The starting design was an antibody Fv modelled against a TGS domain-containing protein from Gemmatimonadota. Every structure and outcome here is a computed prediction, untested by experiment.

Target: MSEAVRIYINGKPLDVEPTATALEAVAVWDETQADAIRSGERMITDSRGIQTANDTVVHNGAIFRIVRARQTAGDDSDYDSL

Starting design: VH: QVQLQESGPGLVKPSETLSLTCTVSGGSVSDSLPLWGWIRQPPGKGLEWIGSILYDGVTYYNPSLKSRVTISVDTSKNQFSLKMNSMTAADTAVYYCARLNDLYDPDDDYYRYQGFDYWGQGTLVTVSS VL: QSALTQPPSVSGAPGQRVAISCTGSSANIGAGYAVHWYQQLPRTAPKLLIYGNSNRPSGVPDRFSGSQSGTSASLVITGLQPEDEADYFCQSYDRSLNADVFGTGTKVTVL

Predicted structure:
């Protein structure tokens, strides 16, 4: 029996397979958000705002944020990464 | 304004377990975004993060302390707590509870990470025979 | 060793400028994790002074400023005042430790 792991997407708990990737977990949580990540409109970050690779395997207690992808309207100075 | 206050015994014998409670007022430990943390400071020394807890009980621990630390939350009392086993003289320190803030900004559709923005006043725990 | 290193002390006369370095690594500041700064007055709890590398919370005077470059960060105090005599700590997140990490601390002395 696989054991589910508890993760958090935008502050909401979700139980997923321990083999799930970050993007697969987002798809379980909200397929529209997963589509937005696939299109590059949005991205997955950790709890501190640093991008998490979509294929990162989840772990118990993982915190993900689904945010607007950083788009350079000029350079990185337009957004506070942290 | 969020306020945090530590409570618990100030003296612990070697090898015994420290038990501290942080009471939160002006805010809620049920908030799903912040982490509620414990930090300690030996006299005259620096700050060491012990661990943090989410509203539903999921914990994150300093790897160097993980084997003897348990953090818990009691949402009905608006409190979170620290237990640390096998205390030694090296564990003598001021113990702080603090909120690690994470705010959603709806205007930017983004999360802003703000560090430990509210701290308790701290409680000195002395480990002595 | 500590993940974030600071000089043990700095000093200055009233009105002078002092700078406090916070040296990290590619696992923390160099990975893009923000640096926060705390002021700890004698026998008091730390107080958030700077967050997100350079932002001042309400009530923090503009003579305090923070910056980050590469794997390091800096806190600058201009117009040094006697009440600035305190310990100052930087803090960030370290992805290799999966831990919040504090700097070693700097005592600022006002001469």
């Amino acid at each position: 029996m696989s054991e589910a792991v508890r993760i958090y997407i935008n502050g909401k708990p979700l139980d997923v397979e321990p083999t799930a990737t970050a993007l697969e977990a987002v798809a379980v949580w909200d397929e529209t958000q997963a589509d937005a990540i696939r299109s590059g409109e949005r991205m997955i970050t950790d709890s501190r705002g640093i991008q998490t690779a979509n294929d990162t395997v989840v772990h118990n207690g993982a915190i993900f944020r689904i945010v607007r992808a950083r788009q350079t309207a000029g350079d990185d100075s337009d957004y506070d990464s942290l | 304004q969020v306020q945090l206050q530590e409570s618990g015994p100030g003296l612990v014998k070697p090898s015994e377990t420290l038990s501290l409670t942080c009471t939160v007022s002006g805010g809620s430990v049920s908030d799903s975004l912040p982490l509620w943390g414990w930090i300690r400071q030996p006299p005259g020394k620096g700050l060491e993060w012990i661990g943090s807890i989410l509203y539903d009980g999921v914990t994150y621990y300093n790897p160097s302390l993980k084997s003897r630390v348990t953090i818990s939350v009691d949402t009905s009392k608006n409190q979170f707590s620290l237990k640390m086993n096998s205390m030694t003289a090296a564990d003598t320190a001021v113990y702080y509870c603090a909120r690690l803030n994470d705010l959603y900004d709806p205007d930017d559709d983004y999360y802003r990470y703000q560090g430990f923005d509210y701290w308790g006043q701290g409680t000195l725990v002395t480990v002595s025979s | 060793q500590s993940a974030l290193t600071q000089p043990p002390s700095v000093s200055g006369a009233p009105g002078q400028r002092v700078a406090i370095s916070c040296t990290g690594s590619s696992a923390n500041i160099g990975a893009g994790y923000a640096v926060h700064w705390y002021q700890q007055l004698p026998r008091t709890a730390p107080k958030l002074l700077i967050y997100g590398n350079s932002n001042r919370p309400s009530g923090v005077p503009d003579r305090f400023s923070g910056s980050q470059s590469g794997t390091s960060a800096s806190l600058v105090i201009t117009g040094l005042q006697p009440e600035d005599e305190a310990d100052y700590f930087c803090q960030s997140y370290d992805r290799s430790l999966n831990a919040d990490v504090f700097g070693t601390g700097t005592k600022v002395t006002v001469l």

HC and LC mark the binder's heavy and light chains, each numbered sequentially, and residues without a prefix belong to the target. The baseline is the best design at the time of each round.

CDR-H2 lay across the strand residues R6, Y8 and I63, with CDR-H1 beside G11. The long CDR-H3 met R42, R65, V67, R68 and R70. It also reached the loop from D46 to I50, where CDR-L1 and CDR-L3 made their main contacts.

## Round 1

HC D109→W + LC D100→Y exchanged two aspartates for aromatics. In CDR-H3 and CDR-L3 they had formed salt bridges with R42 and R48, respectively.

Computed binding fell sharply, and the variant could not be placed reliably. Aromatic rings can stack on arginine but cannot balance its charge, so losing both bridges was a plausible cause.

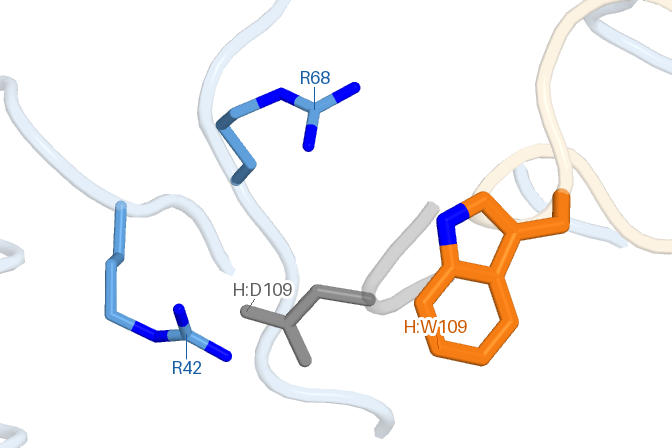
HC D109→W near R42 and R68, overlaid on the baseline pose, with the old side chain gray, the new one orange and target residues blue. Only one of the repeated predictions is pictured each time, with dashes for its possible hydrogen bonds; some don't hold up in repeat predictions, and the text doesn't count them.

## Round 2

In LC G32→S + LC Y93→P, the CDR-L1 glycine had grazed I50, S81 and L82, and the CDR-L3 tyrosine had rested against R48.

The variant was a poorer predicted binder. It sat differently, with LC S32 against R70 and LC P93 against I50. Despite new heavy-chain contacts, CDR-H2 lost its bridge to R6 and packing on Y8, which may have been the larger cost.

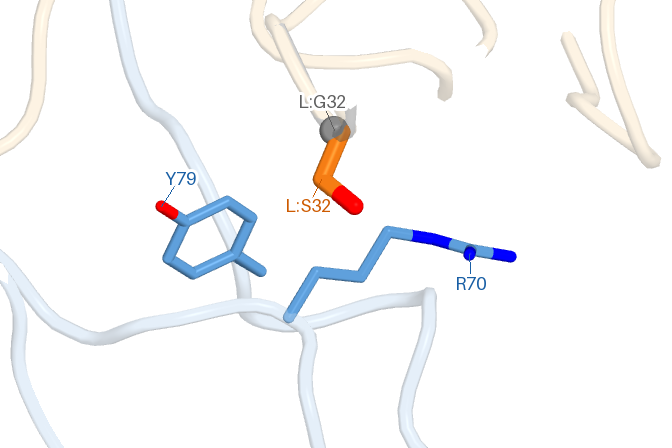
LC G32→S near R70 and Y79, with the old binder overlaid on the new pose.

## Round 3

HC D56→E + HC R112→E + LC Y93→G touched three loops. HC D56 had bridged to R6 while hydrogen-bonding to and packing against Y8. HC R112 had no lasting contact, and LC Y93 lay on R48.

The set was expected to reduce affinity and gave no dependable pose. Glutamate kept the charge at HC 56 but may have been too long, while glycine removed the ring beside R48.

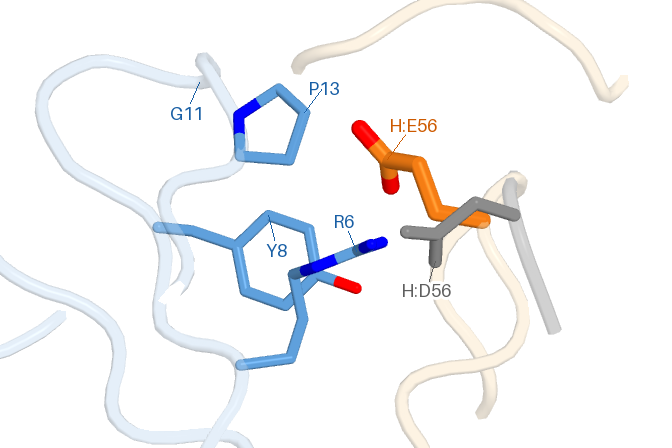
HC D56→E overlaid on the baseline pose, among R6, Y8, G11 and P13.

## Round 4

HC L54→F + HC R112→G enlarged a CDR-H2 leucine that packed on Y8 and removed a CDR-H3 side chain with no stable contact.

Computed binding went down. HC F54 reached both Y8 and I63, but the binder shifted. New hydrogen bonds to the I66 and S47 backbones apparently did not offset the loss of HC Y111 from R65 and V67 and of LC Y33's bond to D46.

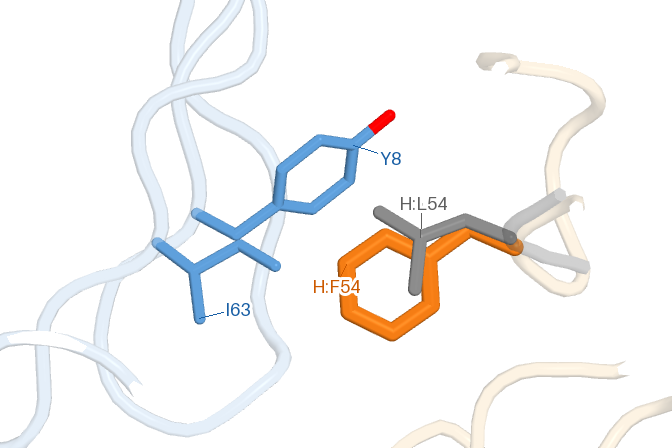
HC L54→F beside Y8 and I63.

## Round 5

HC Y60→F + LC A34→P altered CDR-H2 and CDR-L1. The tyrosine had hydrogen-bonded to the G61 backbone and packed on G61 and I63, while the alanine had no regular partner.

The pair was predicted to be harmless but no improvement, and was not kept. HC F60 still covered I63, and LC P34 met Y79. Either the hydroxyl mattered little or gains elsewhere, including HC L54 on I63, compensated.

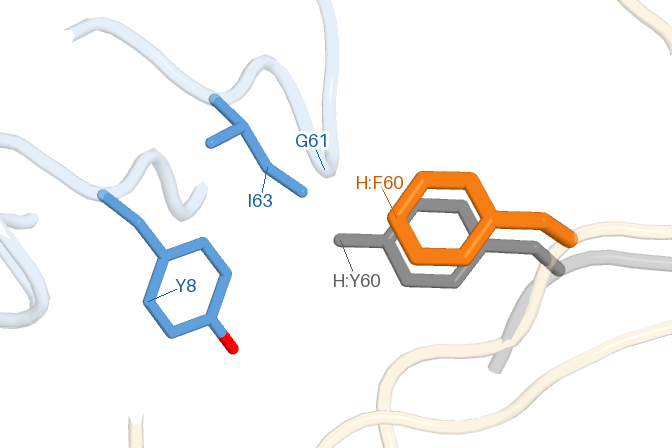
HC Y60→F with Y8, G61 and I63.

## Round 6

Next came HC L35→F + LC Y33→S + LC G52→I. HC L35 in CDR-H1 had only brushed R48, and LC G52 in CDR-L2 had no consistent contact. LC Y33 had hydrogen-bonded to D46 and packed on D46, R48 and I50.

Together they were predicted to be harmful. In a shifted pose, HC F35 found I63, LC S33 kept only I50, and HC Y111 left R65 and V67. Serine was probably too small to span the target loop as tyrosine had.

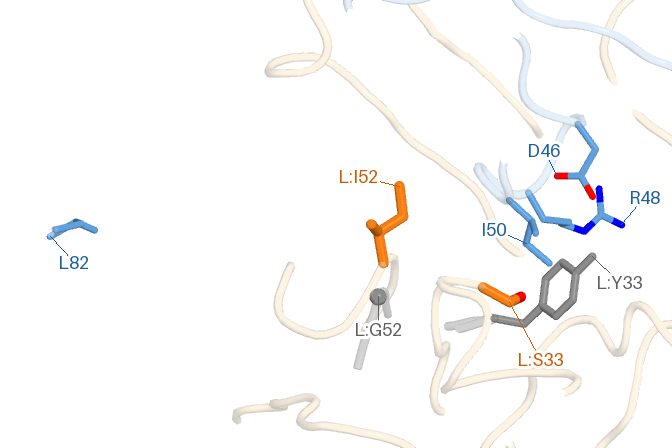
LC Y33→S + LC G52→I, shown with D46, R48, I50 and L82.

## Round 7

HC Y111→D + LC A31→F replaced a CDR-H3 ring lying on R65 and V67 and a CDR-L1 alanine that skimmed I50.

Computed binding stayed about level, so the baseline stood. The pose moved, leaving HC D111 only lightly against R70. LC F31 packed on I50 and HC Y104 bonded to the I66 backbone, perhaps making up for the missing ring.

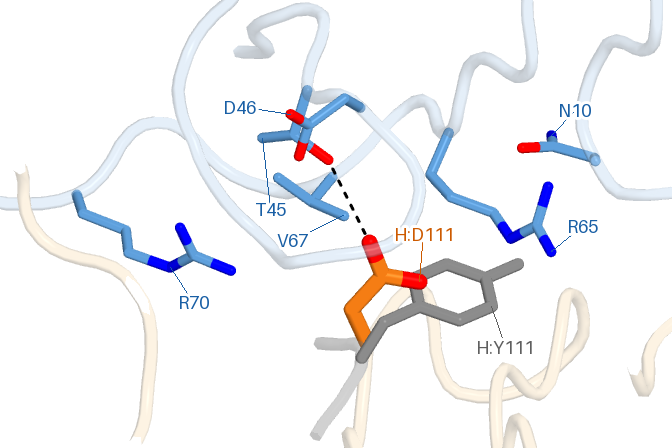
HC Y111→D amid N10, T45, D46, R65, V67 and R70.

## Round 8

HC Y110→K + HC Y111→L + HC Y113→D replaced three CDR-H3 tyrosines. In order, they had engaged R70, R65 with V67, and the stretch from S47 to G49.

The result was a far poorer predicted binder with no settled pose. Much aromatic surface vanished at once, and the lysine may have been repelled by R70.

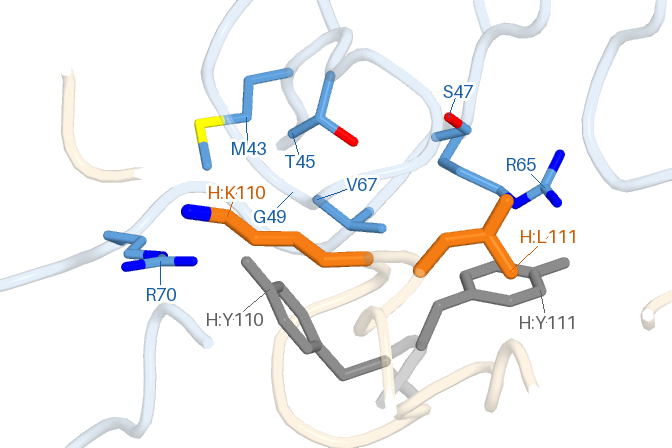
HC Y110→K + HC Y111→L overlaid on the baseline pose, near S47, G49, R65, V67 and R70.

## Round 9

HC Y111→L + LC G32→P again changed the ring on R65 and V67, this time with the glycine that glanced off I50, S81 and L82.

Computed binding dropped steeply, and no pose was trustworthy. Ring loss alone was an incomplete explanation, since the aspartate variant had held level. Leucine may have fitted badly, or proline may have distorted CDR-L1.

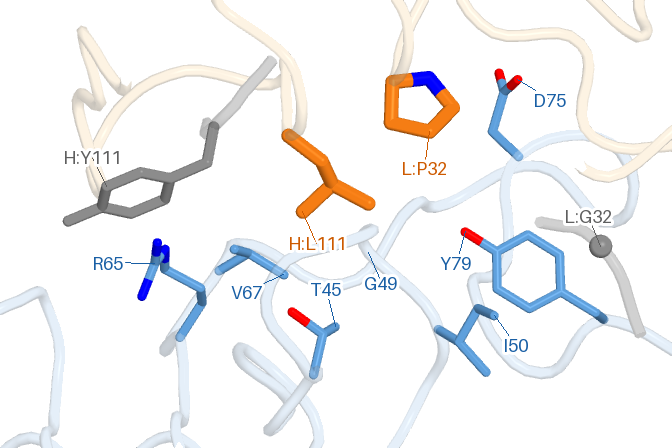
HC Y111→L + LC G32→P, with target residues including I50, R65, V67 and Y79.

## Round 10

HC Y113→K + LC Y93→L changed two rings at the same target loop. The first had covered S47, R48 and G49, and the second R48.

These edits were expected to reduce affinity. HC K113 made no lasting contact, LC L93 touched R48 and I50, and the repositioned binder lost HC D56's bonds to R6 and Y8. A positive charge probably suited the surroundings of R48 poorly.

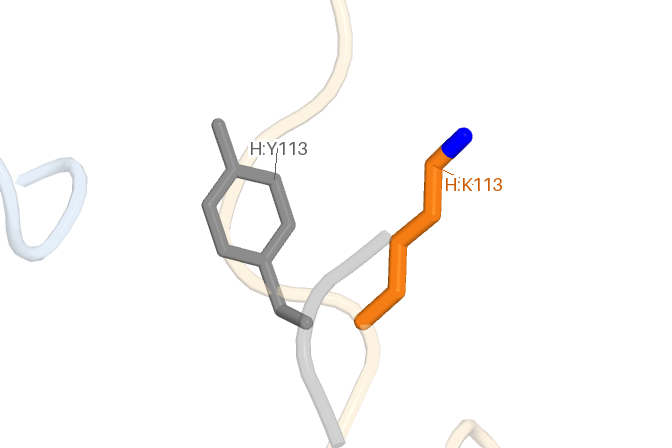
HC Y113→K with the old binder overlaid on the new pose and no target residue near enough to draw.

## Round 11

HC L54→F + LC R95→K revisited the leucine on Y8, alongside a CDR-L3 arginine without a steady partner.

The pair was predicted to be very harmful, leaving the pose uncertain. Because the light-chain edit was conservative, suspicion fell on the bulkier HC F54, though the contacts could not confirm this.

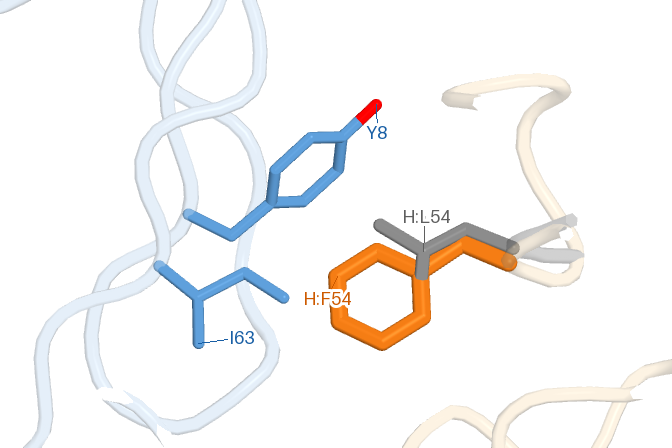
HC L54→F overlaid on the baseline pose, next to Y8 and I63.

## Round 12

In HC L33→I + HC L54→F + LC Y93→D, the CDR-H1 leucine had lightly touched N10, G11 and R65. The other two residues had packed on Y8 and R48.

Computed binding went far down, with no reliable placement. Aspartate at LC 93 evidently did not rescue the variant by pairing with R48. Every variant carrying HC F54 had scored below the baseline, hinting at limited room, although that edit was never tried alone.

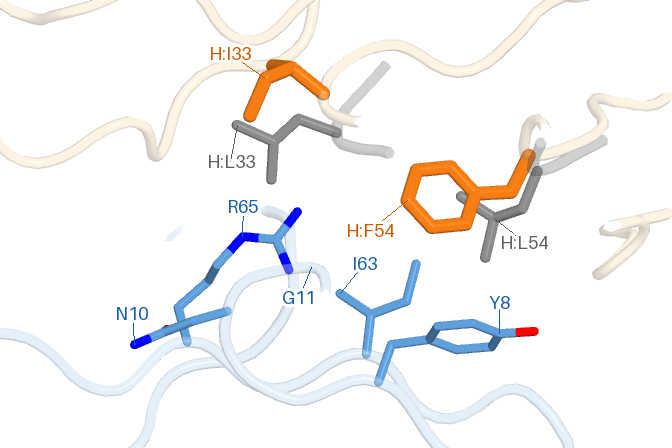
HC L33→I + HC L54→F overlaid on the baseline pose, with Y8, N10, G11, I63 and R65.

## Round 13

HC Y60→I + LC G32→F removed the ring on G61 and I63 and added one where glycine had grazed I50 and the target's tail.

This made a poorer predicted binder. The pose moved, and the new side chains only brushed I63 and I50, respectively. Set against round 5, this suggested that HC 60 benefited from a ring, though the glycine edit could also have been responsible.

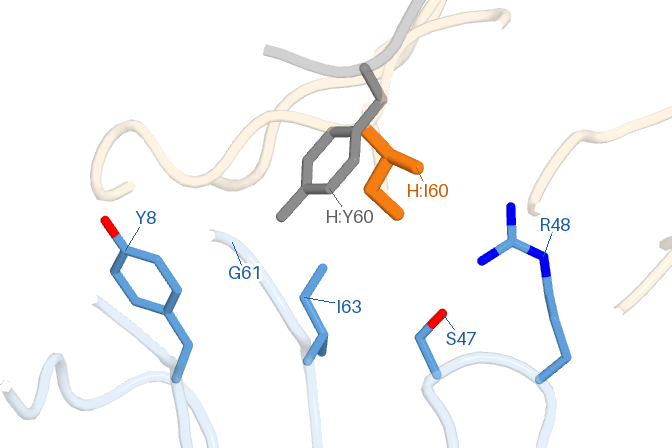
HC Y60→I near Y8, S47, R48, G61 and I63.

## Round 14

HC S32→A + HC L54→E + HC D56→I altered the serine bonded to the G11 backbone, the leucine on Y8 and the aspartate linking R6 and Y8.

The set was expected to reduce affinity greatly and yielded no credible pose. Swapping nonpolar and acidic positions probably put charge against the Y8 ring while leaving R6 unpaired.

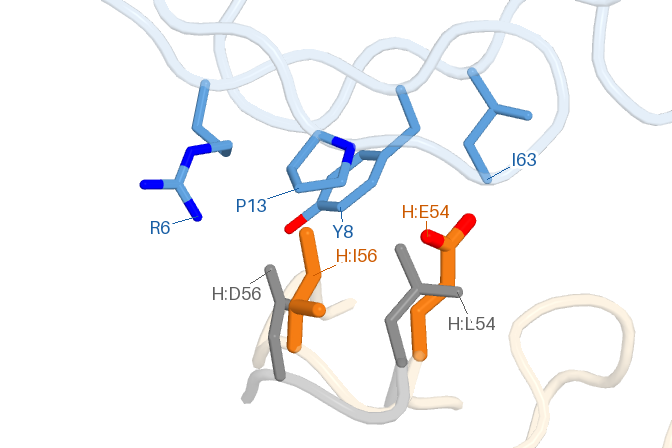
HC L54→E + HC D56→I overlaid on the baseline pose, facing R6, Y8, P13 and I63.

## Round 15

HC D56→Y + LC Y33→N changed the partner of R6 and Y8 together with the ring spanning D46, R48 and I50.

Computed binding fell heavily, and the binder found no clear position. Tyrosine could not form the salt bridge and asparagine offered little packing surface, so both sides of the interface probably suffered.

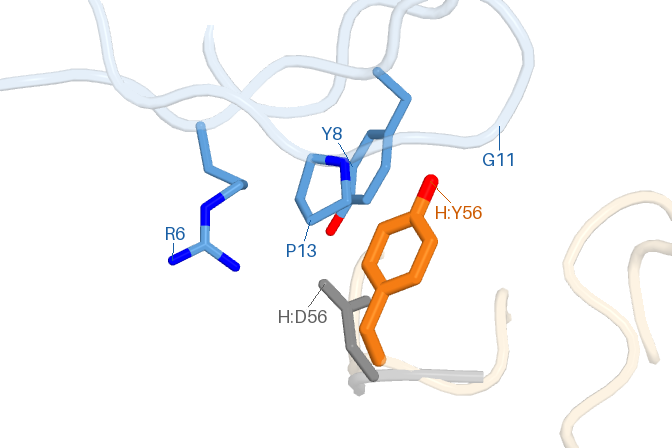
HC D56→Y overlaid on the baseline pose, with R6, Y8, G11 and P13.

## Round 16

HC L103→V + HC Y111→F lay wholly in CDR-H3. The leucine had no persistent contact, while the tyrosine packed on R65 and V67.

The pair was predicted to be helpful and became the baseline. HC F111 kept both partners and added N10. HC D109 gained a backbone-to-backbone hydrogen bond with R68, and HC L54 reached I63. Losing the hydroxyl may have let the ring settle better, or valine may have reshaped the loop.

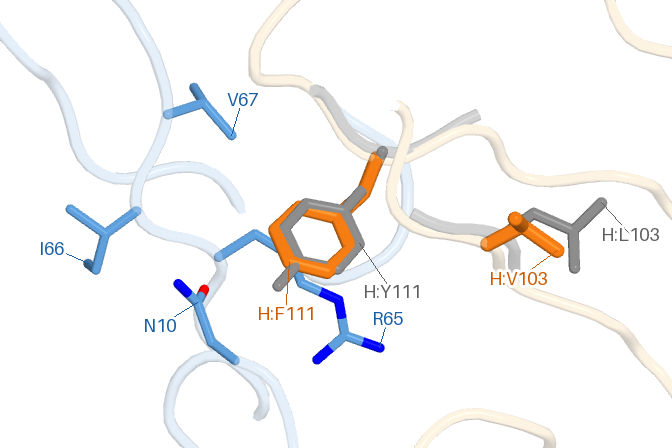
HC L103→V + HC Y111→F, shown with N10, R65, I66 and V67.

## Round 17

HC L33→I + HC R112→N changed the leucine skimming N10, G11 and R65 and the arginine that lacked a steady contact.

Computed binding went up, and both edits were carried forward. Neither position changed its contacts, but HC D108 bonded through its backbone to R68, HC D109 packed on V67, and HC Y113 bonded to the G49 backbone. The benefit seemed indirect, perhaps through loop shape or less positive charge near an arginine-rich surface. Charge alone was not enough, as variants with glutamate or glycine at HC 112 had fared worse.

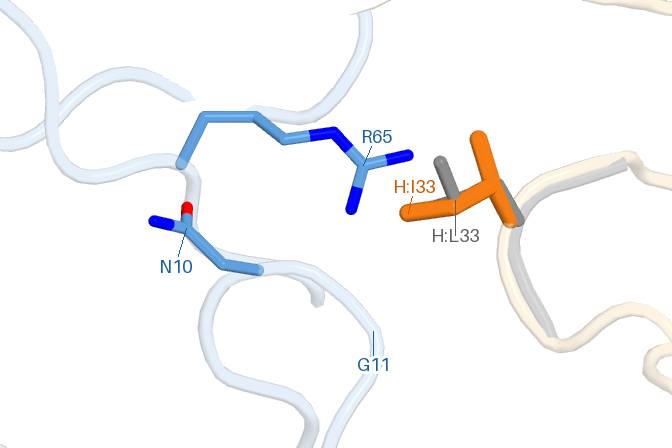
HC L33→I beside N10, G11 and R65.

## Round 18

In HC V58→F + HC D102→V + HC D109→E, the CDR-H2 valine had packed on Y8 and HC D102 had bridged to R65. HC D109 had bridged to R42, packed on V67 and R68, and hydrogen-bonded to the R68 backbone.

The set was expected to enhance affinity and was adopted. HC F58 spread across Y8, N60 and G61. The longer HC E109 bridged to both R42 and R68 and kept the backbone-to-backbone bond. These gains presumably outweighed the bridge lost by HC V102, which only grazed R65.

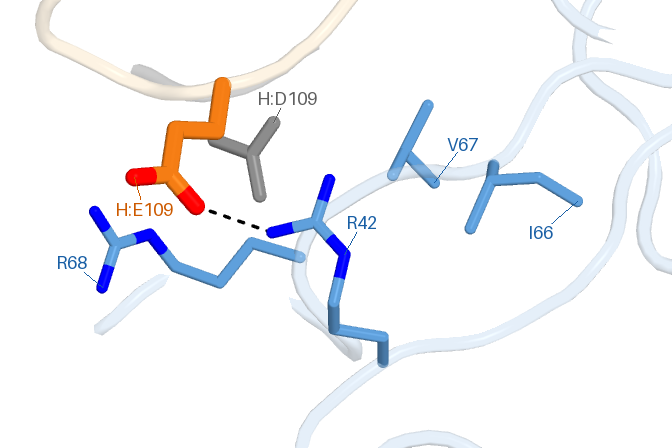
HC D109→E with R42, I66, V67 and R68.

## What the predictions favor

The round 18 design was the best overall, a far better predicted binder than the start, with a confidently modelled interface. It carried HC L33→I + HC V58→F + HC D102→V + HC L103→V + HC D109→E + HC Y111→F + HC R112→N and an unchanged light chain.

Final design: VH: QVQLQESGPGLVKPSETLSLTCTVSGGSVSDSIPLWGWIRQPPGKGLEWIGSILYDGFTYYNPSLKSRVTISVDTSKNQFSLKMNSMTAADTAVYYCARLNVVYDPDDEYFNYQGFDYWGQGTLVTVSS VL: QSALTQPPSVSGAPGQRVAISCTGSSANIGAGYAVHWYQQLPRTAPKLLIYGNSNRPSGVPDRFSGSQSGTSASLVITGLQPEDEADYFCQSYDRSLNADVFGTGTKVTVL

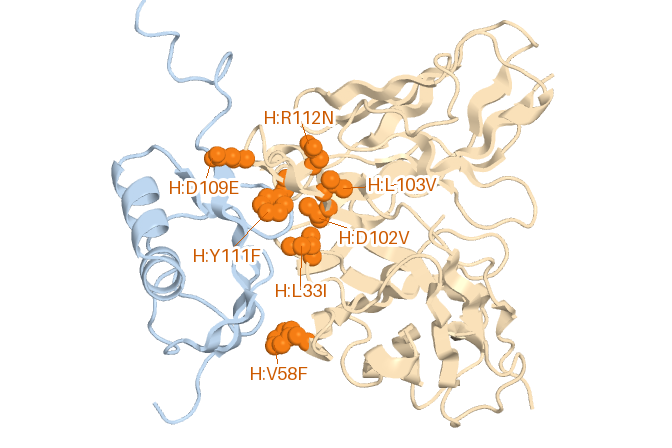
The final complex, with the target pale blue, the binder pale orange and side chains that differ from the start as orange spheres.

Since edits always came in groups, single-position preferences remain inferences. The predictions favored acids facing the target's arginines: HC D56 at R6, HC E109 between R42 and R68, and LC D100 at R48. The bridge to R65 appeared dispensable.

They also favored broad packing. Y8, G61 and I63 were covered by a modest HC L54 and rings at HC 58 and HC 60, while HC F111 lay on N10, R65 and V67. The loop from D46 to I50 suited tyrosines at HC 113, LC 33 and LC 93, and backbone hydrogen bonds tied CDR-H3 to R68.

The predictions argued against replacing HC D56 or those three tyrosines, placing phenylalanine or an acid at HC 54, using leucine at HC 111, and adding lysine near the target's arginines. Variants that replaced LC G32 also did poorly. Extra contacts were favored when the existing pose held, and they brought no net gain when it shifted.